Side-chain substitutions in a minibinder against a PqqD family protein

The target is a PqqD family protein from Cohnella faecalis.

Target sequence: MGGYIVSVVYRRLDQVEVVELDGETLVLNPETFAVTKLNEVGGWVWRTMDDCATFEQLEQRMTETFDADRRRMSADLTLFLNEMIGIGLIKIAKDTE

Starting binder sequence: VSEEMLRQVKEFVRRILSAPVIGPASKDEGPGYVTMIIKNMSLEELKEFMREVLKELRRLAREERKEKKKKNGENNN

Co-folded model of the target and the binder:
């Protein structure tokens, strides 16, 4: 693995279709034919990533946007990102050294 | 688009609308997605099906926006 300059970067799957409905975000994956339903905060994270983001960037923006305890938000964000990785909508982008 | 496909599209959308959500602090359990794996559909049919699902979802979203505008008093008589 590379040196110390590598930050964990999360990248969205590209070429998905997105629909906002009933306060939720629906993400349609044309490669798997799956539809994933994100709650309001999840949809916000998805759009905030745009293309990619570090955990720290997302955490900071969440803290500035939502009125909740930072430690709880960090734990919730971690679980959410891991779940999104598990279903293939987000992946860890690994820079080479 | 056949009448059978449109019927299947609306059924699938209904399943999407009732599916569990994922997100930070979500309490829902379940896989967090609904898959369009349908045994009797070719890839071409699946692509068409997904396009129709997207159309229906967008139609519902547009209807929702109209309902919210009525509540906010943005309609003219």
């Amino acid at each position: 693995m590379g040196g110390y300059i590598v930050s964990v970067v999360y990248r969205r799957l590209d070429q998905v279709e997105v629909v906002e409905l009933d306060g939720e975000t629906l993400v349609l994956n044309p490669e798997t034919f799956a539809v994933t339903k994100l709650n309001e905060v999840g949809g916000w994270v998805w759009r905030t990533m745009d293309d990619c983001a570090t955990f720290e960037q997302l955490e900071q923006r969440m803290t500035e946007t939502f009125d909740a305890d930072r430690r709880r938000m960090s734990a919730d964000l971690t679980l959410f990102l891991n779940e999104m990785i598990g279903i293939g909508l987000i992946k860890i982008a690994k820079d080479t050294e | 688009v056949s009448e059978e496909m449109l019927r299947q599209v609306k059924e699938f959308v209904r399943r999407i609308l009732s599916a569990p959500v994922i997100g930070p602090a979500s309490k829902d359990e379940g896989p967090g997605y609904v898959t369009m794996i349908i045994k009797n559909m070719s890839l071409e049919e699946l692509k068409e099906f997904m396009r129709e699902v997207l159309k229906e979802l967008r139609r519902l979203a547009r209807e929702e926006r109209k309902e919210k505008k009525k509540k906010n008093g943005e309609n003219n008589n």

All structures and binding outcomes described here are computational predictions, not measurements.

The first round substitutes I37→A in the binder's strand, which, per the model, probably leaves recognition of the target intact. Neither side chain has a persistent target contact. A backbone hydrogen bond from binder M36 to target F33 is lost elsewhere, at no evident cost. The starting design remains the incumbent.

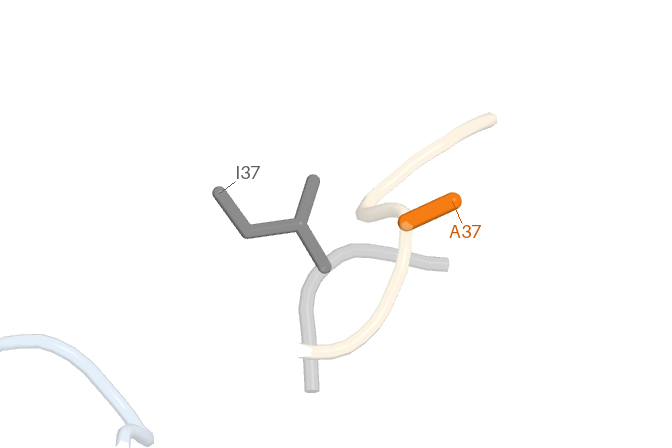
I37→A, with no target residue near enough to draw; close-ups show the old side chain in gray, the new in orange and target residues in blue. Dashes in these pictures mark polar contacts in a single prediction; the discussion ignores those that don't recur across predictions.

The paired substitution L17→F/Y33→S is predicted to be neutral for binding and is not adopted. In the first helix, F17 keeps the backbone hydrogen bond to target K37 and adds contact with target L21. In the strand, S33 retains target T36 but no longer reaches A34 or I87. The changes may offset one another, or each may matter little.

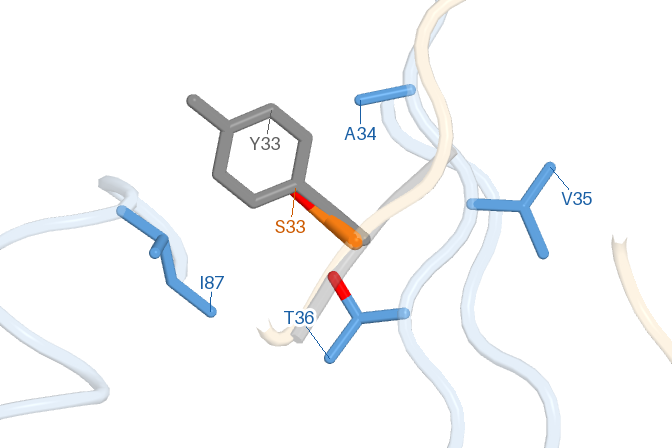
Y33→S beside target A34, V35, T36 and I87.

Under L17→Y/A61→M, the predicted affinity moves sharply downward, and the incumbent stands. Y17 makes the same contacts as F17 did. In the second helix, A61 only grazes target V19, E20 and L21, whereas M61 rests against L21. Both larger side chains now meet that leucine, so crowding is conceivable, but the contacts do not establish the cause.

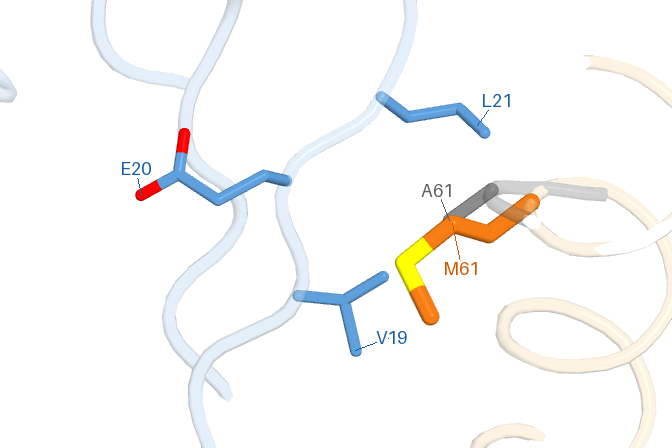
A61→M beside target V19, E20 and L21.

If we introduce I22→L into the binder's loop, we expect steady binding. Leucine meets the same largely hydrophobic patch of target T36, L38, F80, E83 and M84, and preserves the main-chain hydrogen bonds with K37 and N39. The site seems indifferent to where the side chain branches, and isoleucine stays.

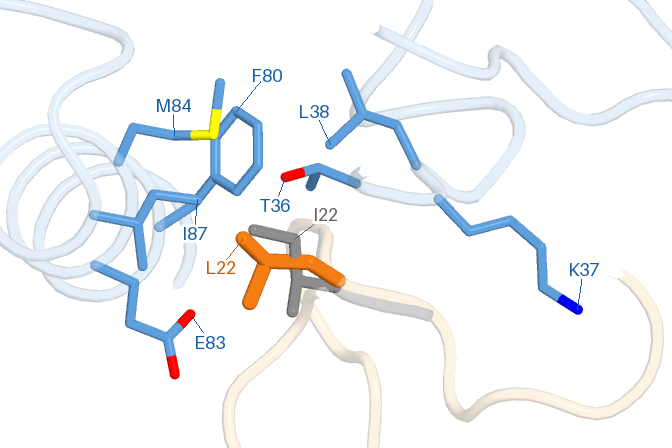
I22→L among target T36, L38, F80, E83 and M84.

Set against the incumbent, the M50→F variant is predicted to bind about equally well and is not retained. From the second helix, both residues touch target L28, N29, P30 and F33. The surface evidently has room for a ring, although the ring finds no new partner.

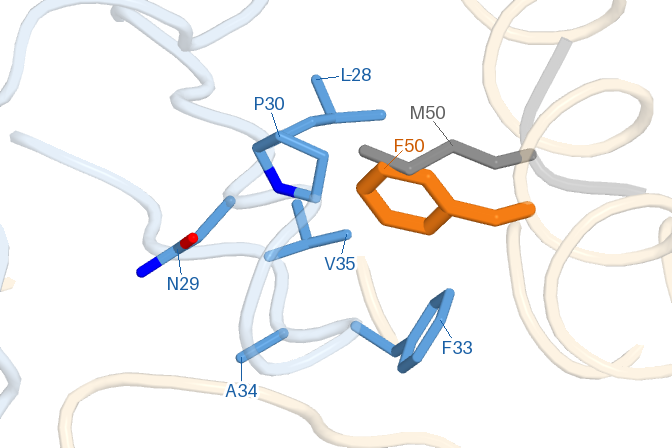
M50→F against target L28, N29, P30 and F33.

Per the model, F12→Y/P24→I probably impairs recognition, so the pair is discarded. Y12 firms up a marginal contact with target V35. In the loop, I24 keeps target V41 and F80 and gains V45, but gives up D76 and the backbone hydrogen bond to N39. Binder M36 also loses hold of target F33. Removing proline may relax a useful loop conformation, though the two substitutions cannot be separated.

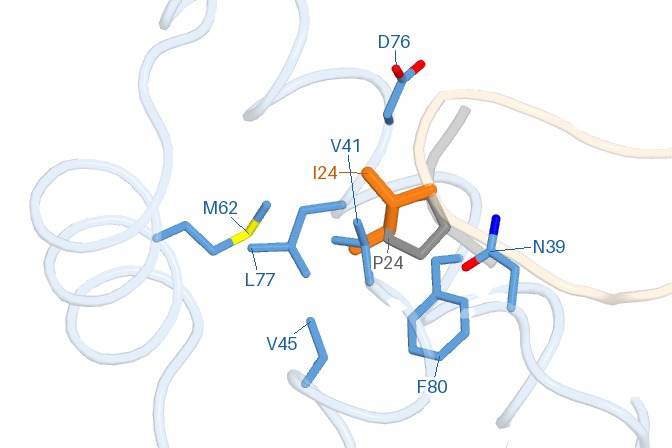
P24→I near target N39, V41, V45, D76 and F80.

I22→M is computed to be neutral for binding, and the incumbent is unchanged. Methionine trades target L38 and F80 for I87 while preserving the main-chain bonds. Together with the leucine result, this suggests that several aliphatic shapes serve here.

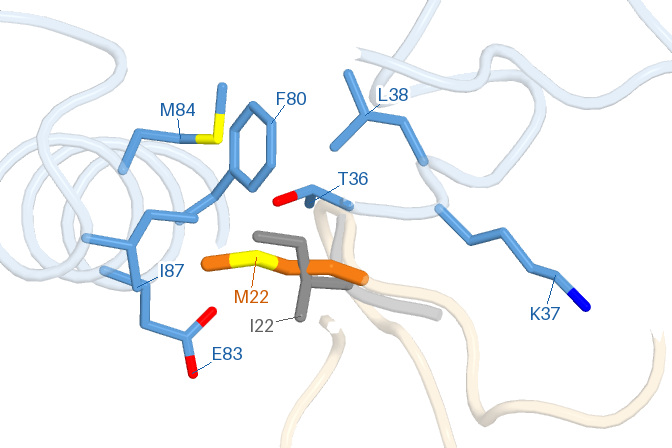
I22→M near target L38, F80, E83, M84 and I87.

Under I16→M/M50→Q, the modelled affinity moves upward, and this variant becomes the incumbent. M16, in the first helix, still lies against target L26 and V35 but loses its backbone bond to K37. Q50 keeps target L28, P30 and F33 and releases N29. Elsewhere, binder G32 gains a hydrogen bond to target T36, and binder M36 reaches target L28. These new contacts may contribute, but this round alone cannot credit either substitution.

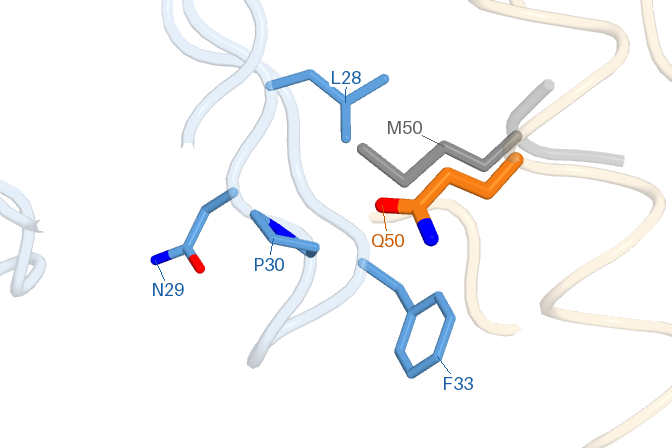
M50→Q beside target L28, N29, P30 and F33.

With V21→W/Q50→D introduced, we expect steady binding, and neither change is carried forward. In the loop, W21 adds target E24 and L38 to the K37 and N39 that valine touches, while the short, charged D50 retains only target F33. The binder repositions, forming a salt bridge from its E29 to target R72 and losing several I22 contacts. Gains and losses plausibly cancel.

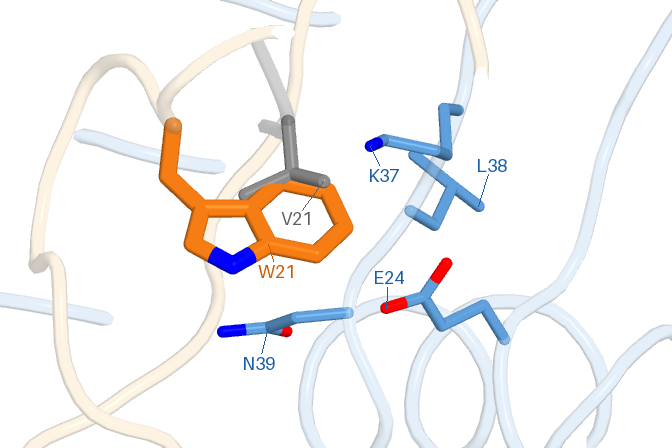
V21→W near target E24, K37, L38 and N39.

Relative to the incumbent, the L43→H variant is predicted to bind more weakly and is set aside. Both residues contact target F33 from the second helix, so no lost partner explains the result. The more polar imidazole is probably a poorer cover for that phenyl ring than leucine is.

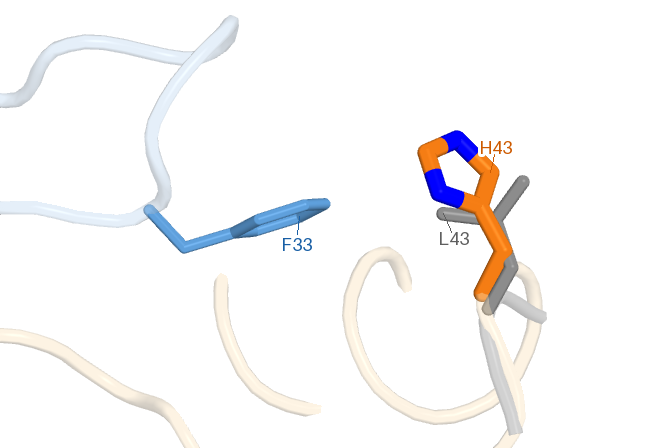
L43→H beside target F33.

According to the model, L17→Y/M36→Y probably impairs recognition, and the incumbent holds. Y17 keeps the backbone bond to target K37. In the strand, Y36 stays paired with target F33 but exchanges L28 for V35, and binder G32 loses its bond to target T36. Both pairs containing Y17 have fared poorly, which casts suspicion on it without isolating its effect.

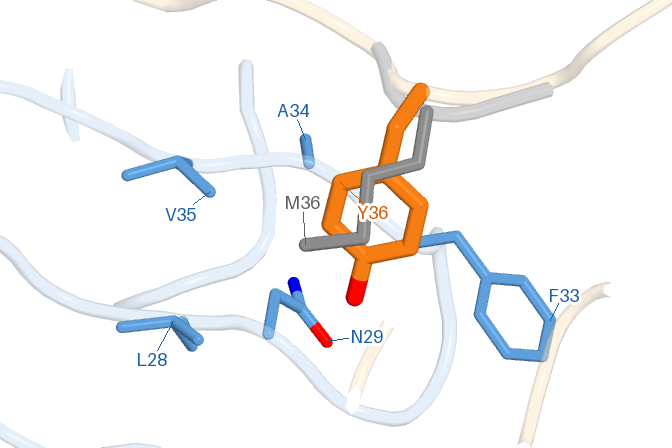
M36→Y among target L28, F33 and V35.

M36→A is predicted to be unfavorable for binding and is dropped. Alanine loses methionine's contacts with target L28 and F33, along with the main-chain bond to F33. A long, flexible hydrophobic side chain appears to help seat the strand here, as a methyl group cannot.

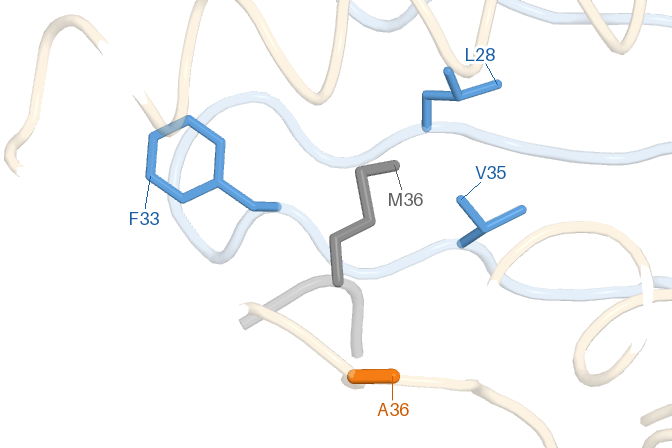
M36→A near target L28, F33 and V35.

Under Q50→M, the computed affinity moves upward, giving a new incumbent. Methionine contacts target L28 and F33, whose nonpolar surfaces plausibly suit it better than an amide, although the P30 contact goes. The binder also settles differently: M16 leaves target L26 for K37, L17 takes up L26, and I22 withdraws from target T36 and K37. The gain therefore need not be local. Because position 50 is back to its original residue, this design isolates I16→M as an improvement on the start.

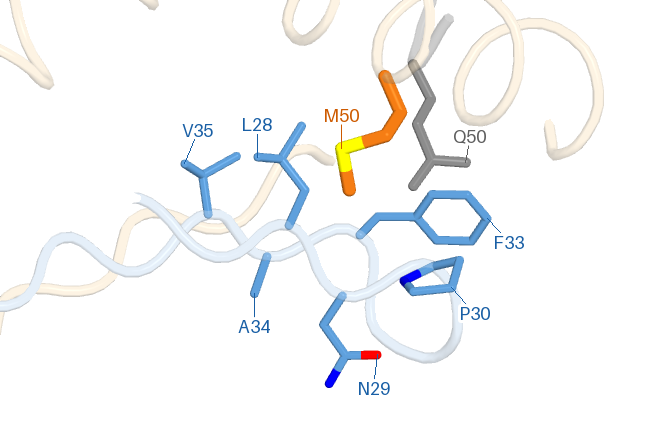
Q50→M beside target L28, P30 and F33.

If we introduce T35→F into the strand, we expect looser binding, so threonine stays. T35 hydrogen-bonds to target T36, whereas phenylalanine offers only nonpolar contact with T36 and I87. The added surface apparently fails to repay the loss of a well-placed hydroxyl.

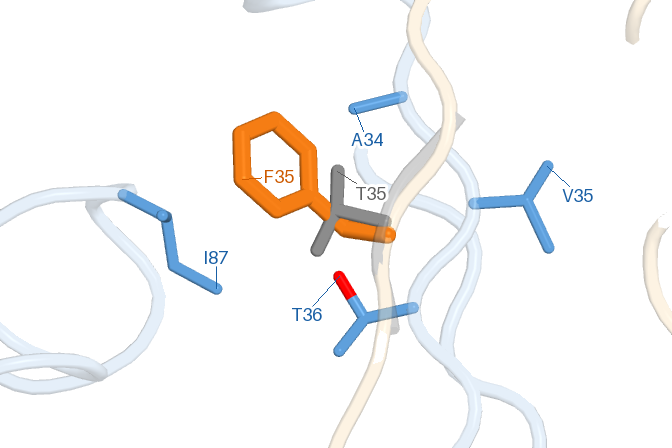
T35→F near target A34, T36 and I87.

Compared with the incumbent, the L17→D variant is predicted to bind far more weakly and is not kept. Leucine lies against target L21 and L26 and bonds through its backbone to K37; aspartate sustains none of these contacts. The binder is displaced, and its M16 and A19 also lose their bonds to K37. A carboxylate is probably costly to bury against leucines, and it may destabilize the first helix as well.

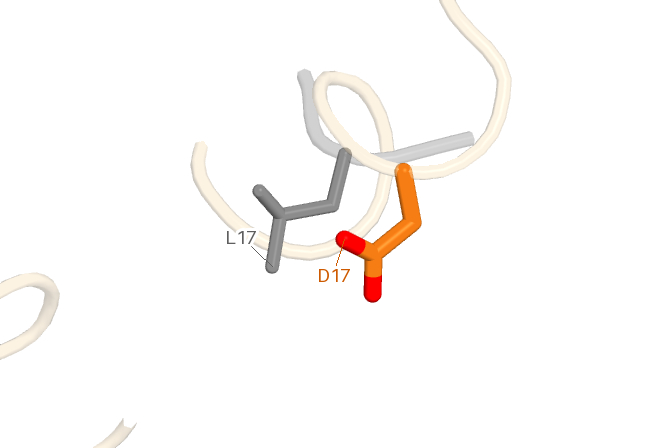
L17→D, with the old binder overlaid on the new pose and no target residue near enough to draw.

Per the model, L46→M probably leaves recognition intact, and leucine is retained. Either residue touches target F33 from the second helix, consistent with an exchange of similarly sized hydrophobic groups.

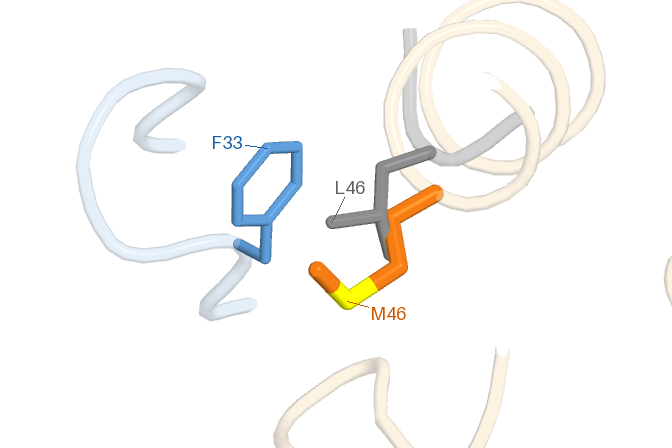
L46→M beside target F33.

M16→V/E64→A is predicted to be unfavorable for binding and is not adopted. V16 keeps target V35 and the backbone bond to K37, but touches L26 in place of T36 and K37. In the second helix, A64 removes a possible repulsion with target D22, yet forfeits glutamate's hydrogen bond to the D22 backbone and most of its contact with L21. The binder moves, restoring I22 contacts while L17 loses both target leucines. Either substitution could be responsible.

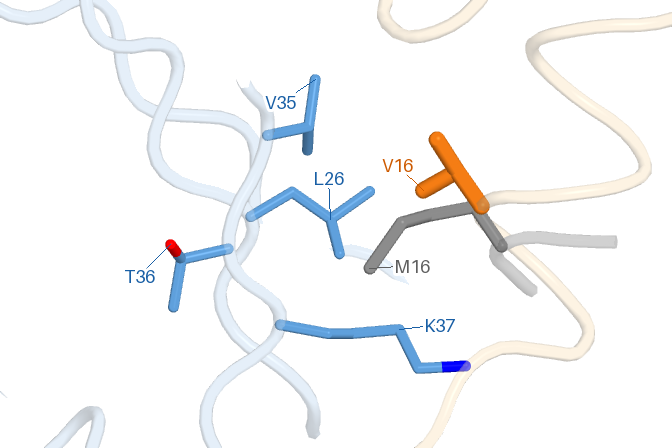
M16→V among target L26, V35, T36 and K37.

Under V21→A, the predicted affinity moves downward, and the incumbent stands. The loop position exchanges contact with target N39 for K37, and binder P31 loses target M62. Valine's bulk may help position the loop, an inference compatible with the earlier tolerance of tryptophan in a paired substitution.

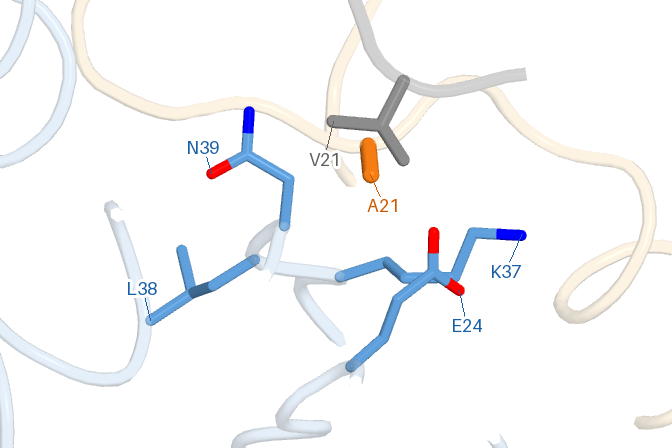
V21→A near target E24, K37, L38 and N39.

The best design overall is the incumbent established by Q50→M. It differs from the start only by I16→M, is predicted to bind better, and has a confidently modelled interface.

Final binder sequence: VSEEMLRQVKEFVRRMLSAPVIGPASKDEGPGYVTMIIKNMSLEELKEFMREVLKELRRLAREERKEKKKKNGENNN

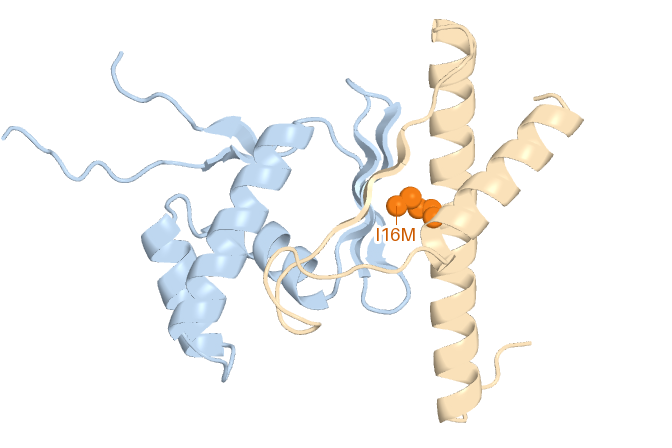
The final complex, with the target in pale blue, the binder in pale orange and the side chain that differs from the start as orange spheres.

The predictions favor a binder that covers the target's hydrophobic strand residues while pairing with its backbone. In the final model, binder positions 32, 34, 36 and 38 form main-chain bonds with target N39, K37, V35 and F33. The first helix does best with methionine at 16, against target V35, T36 and K37, and a hydrophobic residue such as leucine at 17, against target L21 and L26. Target F33 is surrounded by binder positions 43, 46, 47 and 50, with leucine favored at 43, leucine or methionine at 46, and methionine at 50, where phenylalanine is tolerated in the starting design. Binder L54, L57 and L60 extend this nonpolar face over target L28, V19 and L21, and binder R58 forms a salt bridge with target E17, although none of these is tested by substitution.

Among the strand and loop positions, the predictions favor a hydrogen-bonding threonine at 35, methionine at 36 and more bulk than alanine at 21, while binder P24 and P31 cover the helical surface around target F80. They argue most strongly against aspartate at 17, and also against histidine at 43, phenylalanine at 35 and alanine at 21 or 36. Tyrosine at 17 or 36, methionine at 61, F12→Y/P24→I and M16→V/E64→A warrant caution, though their predicted penalties are seen only in pairs.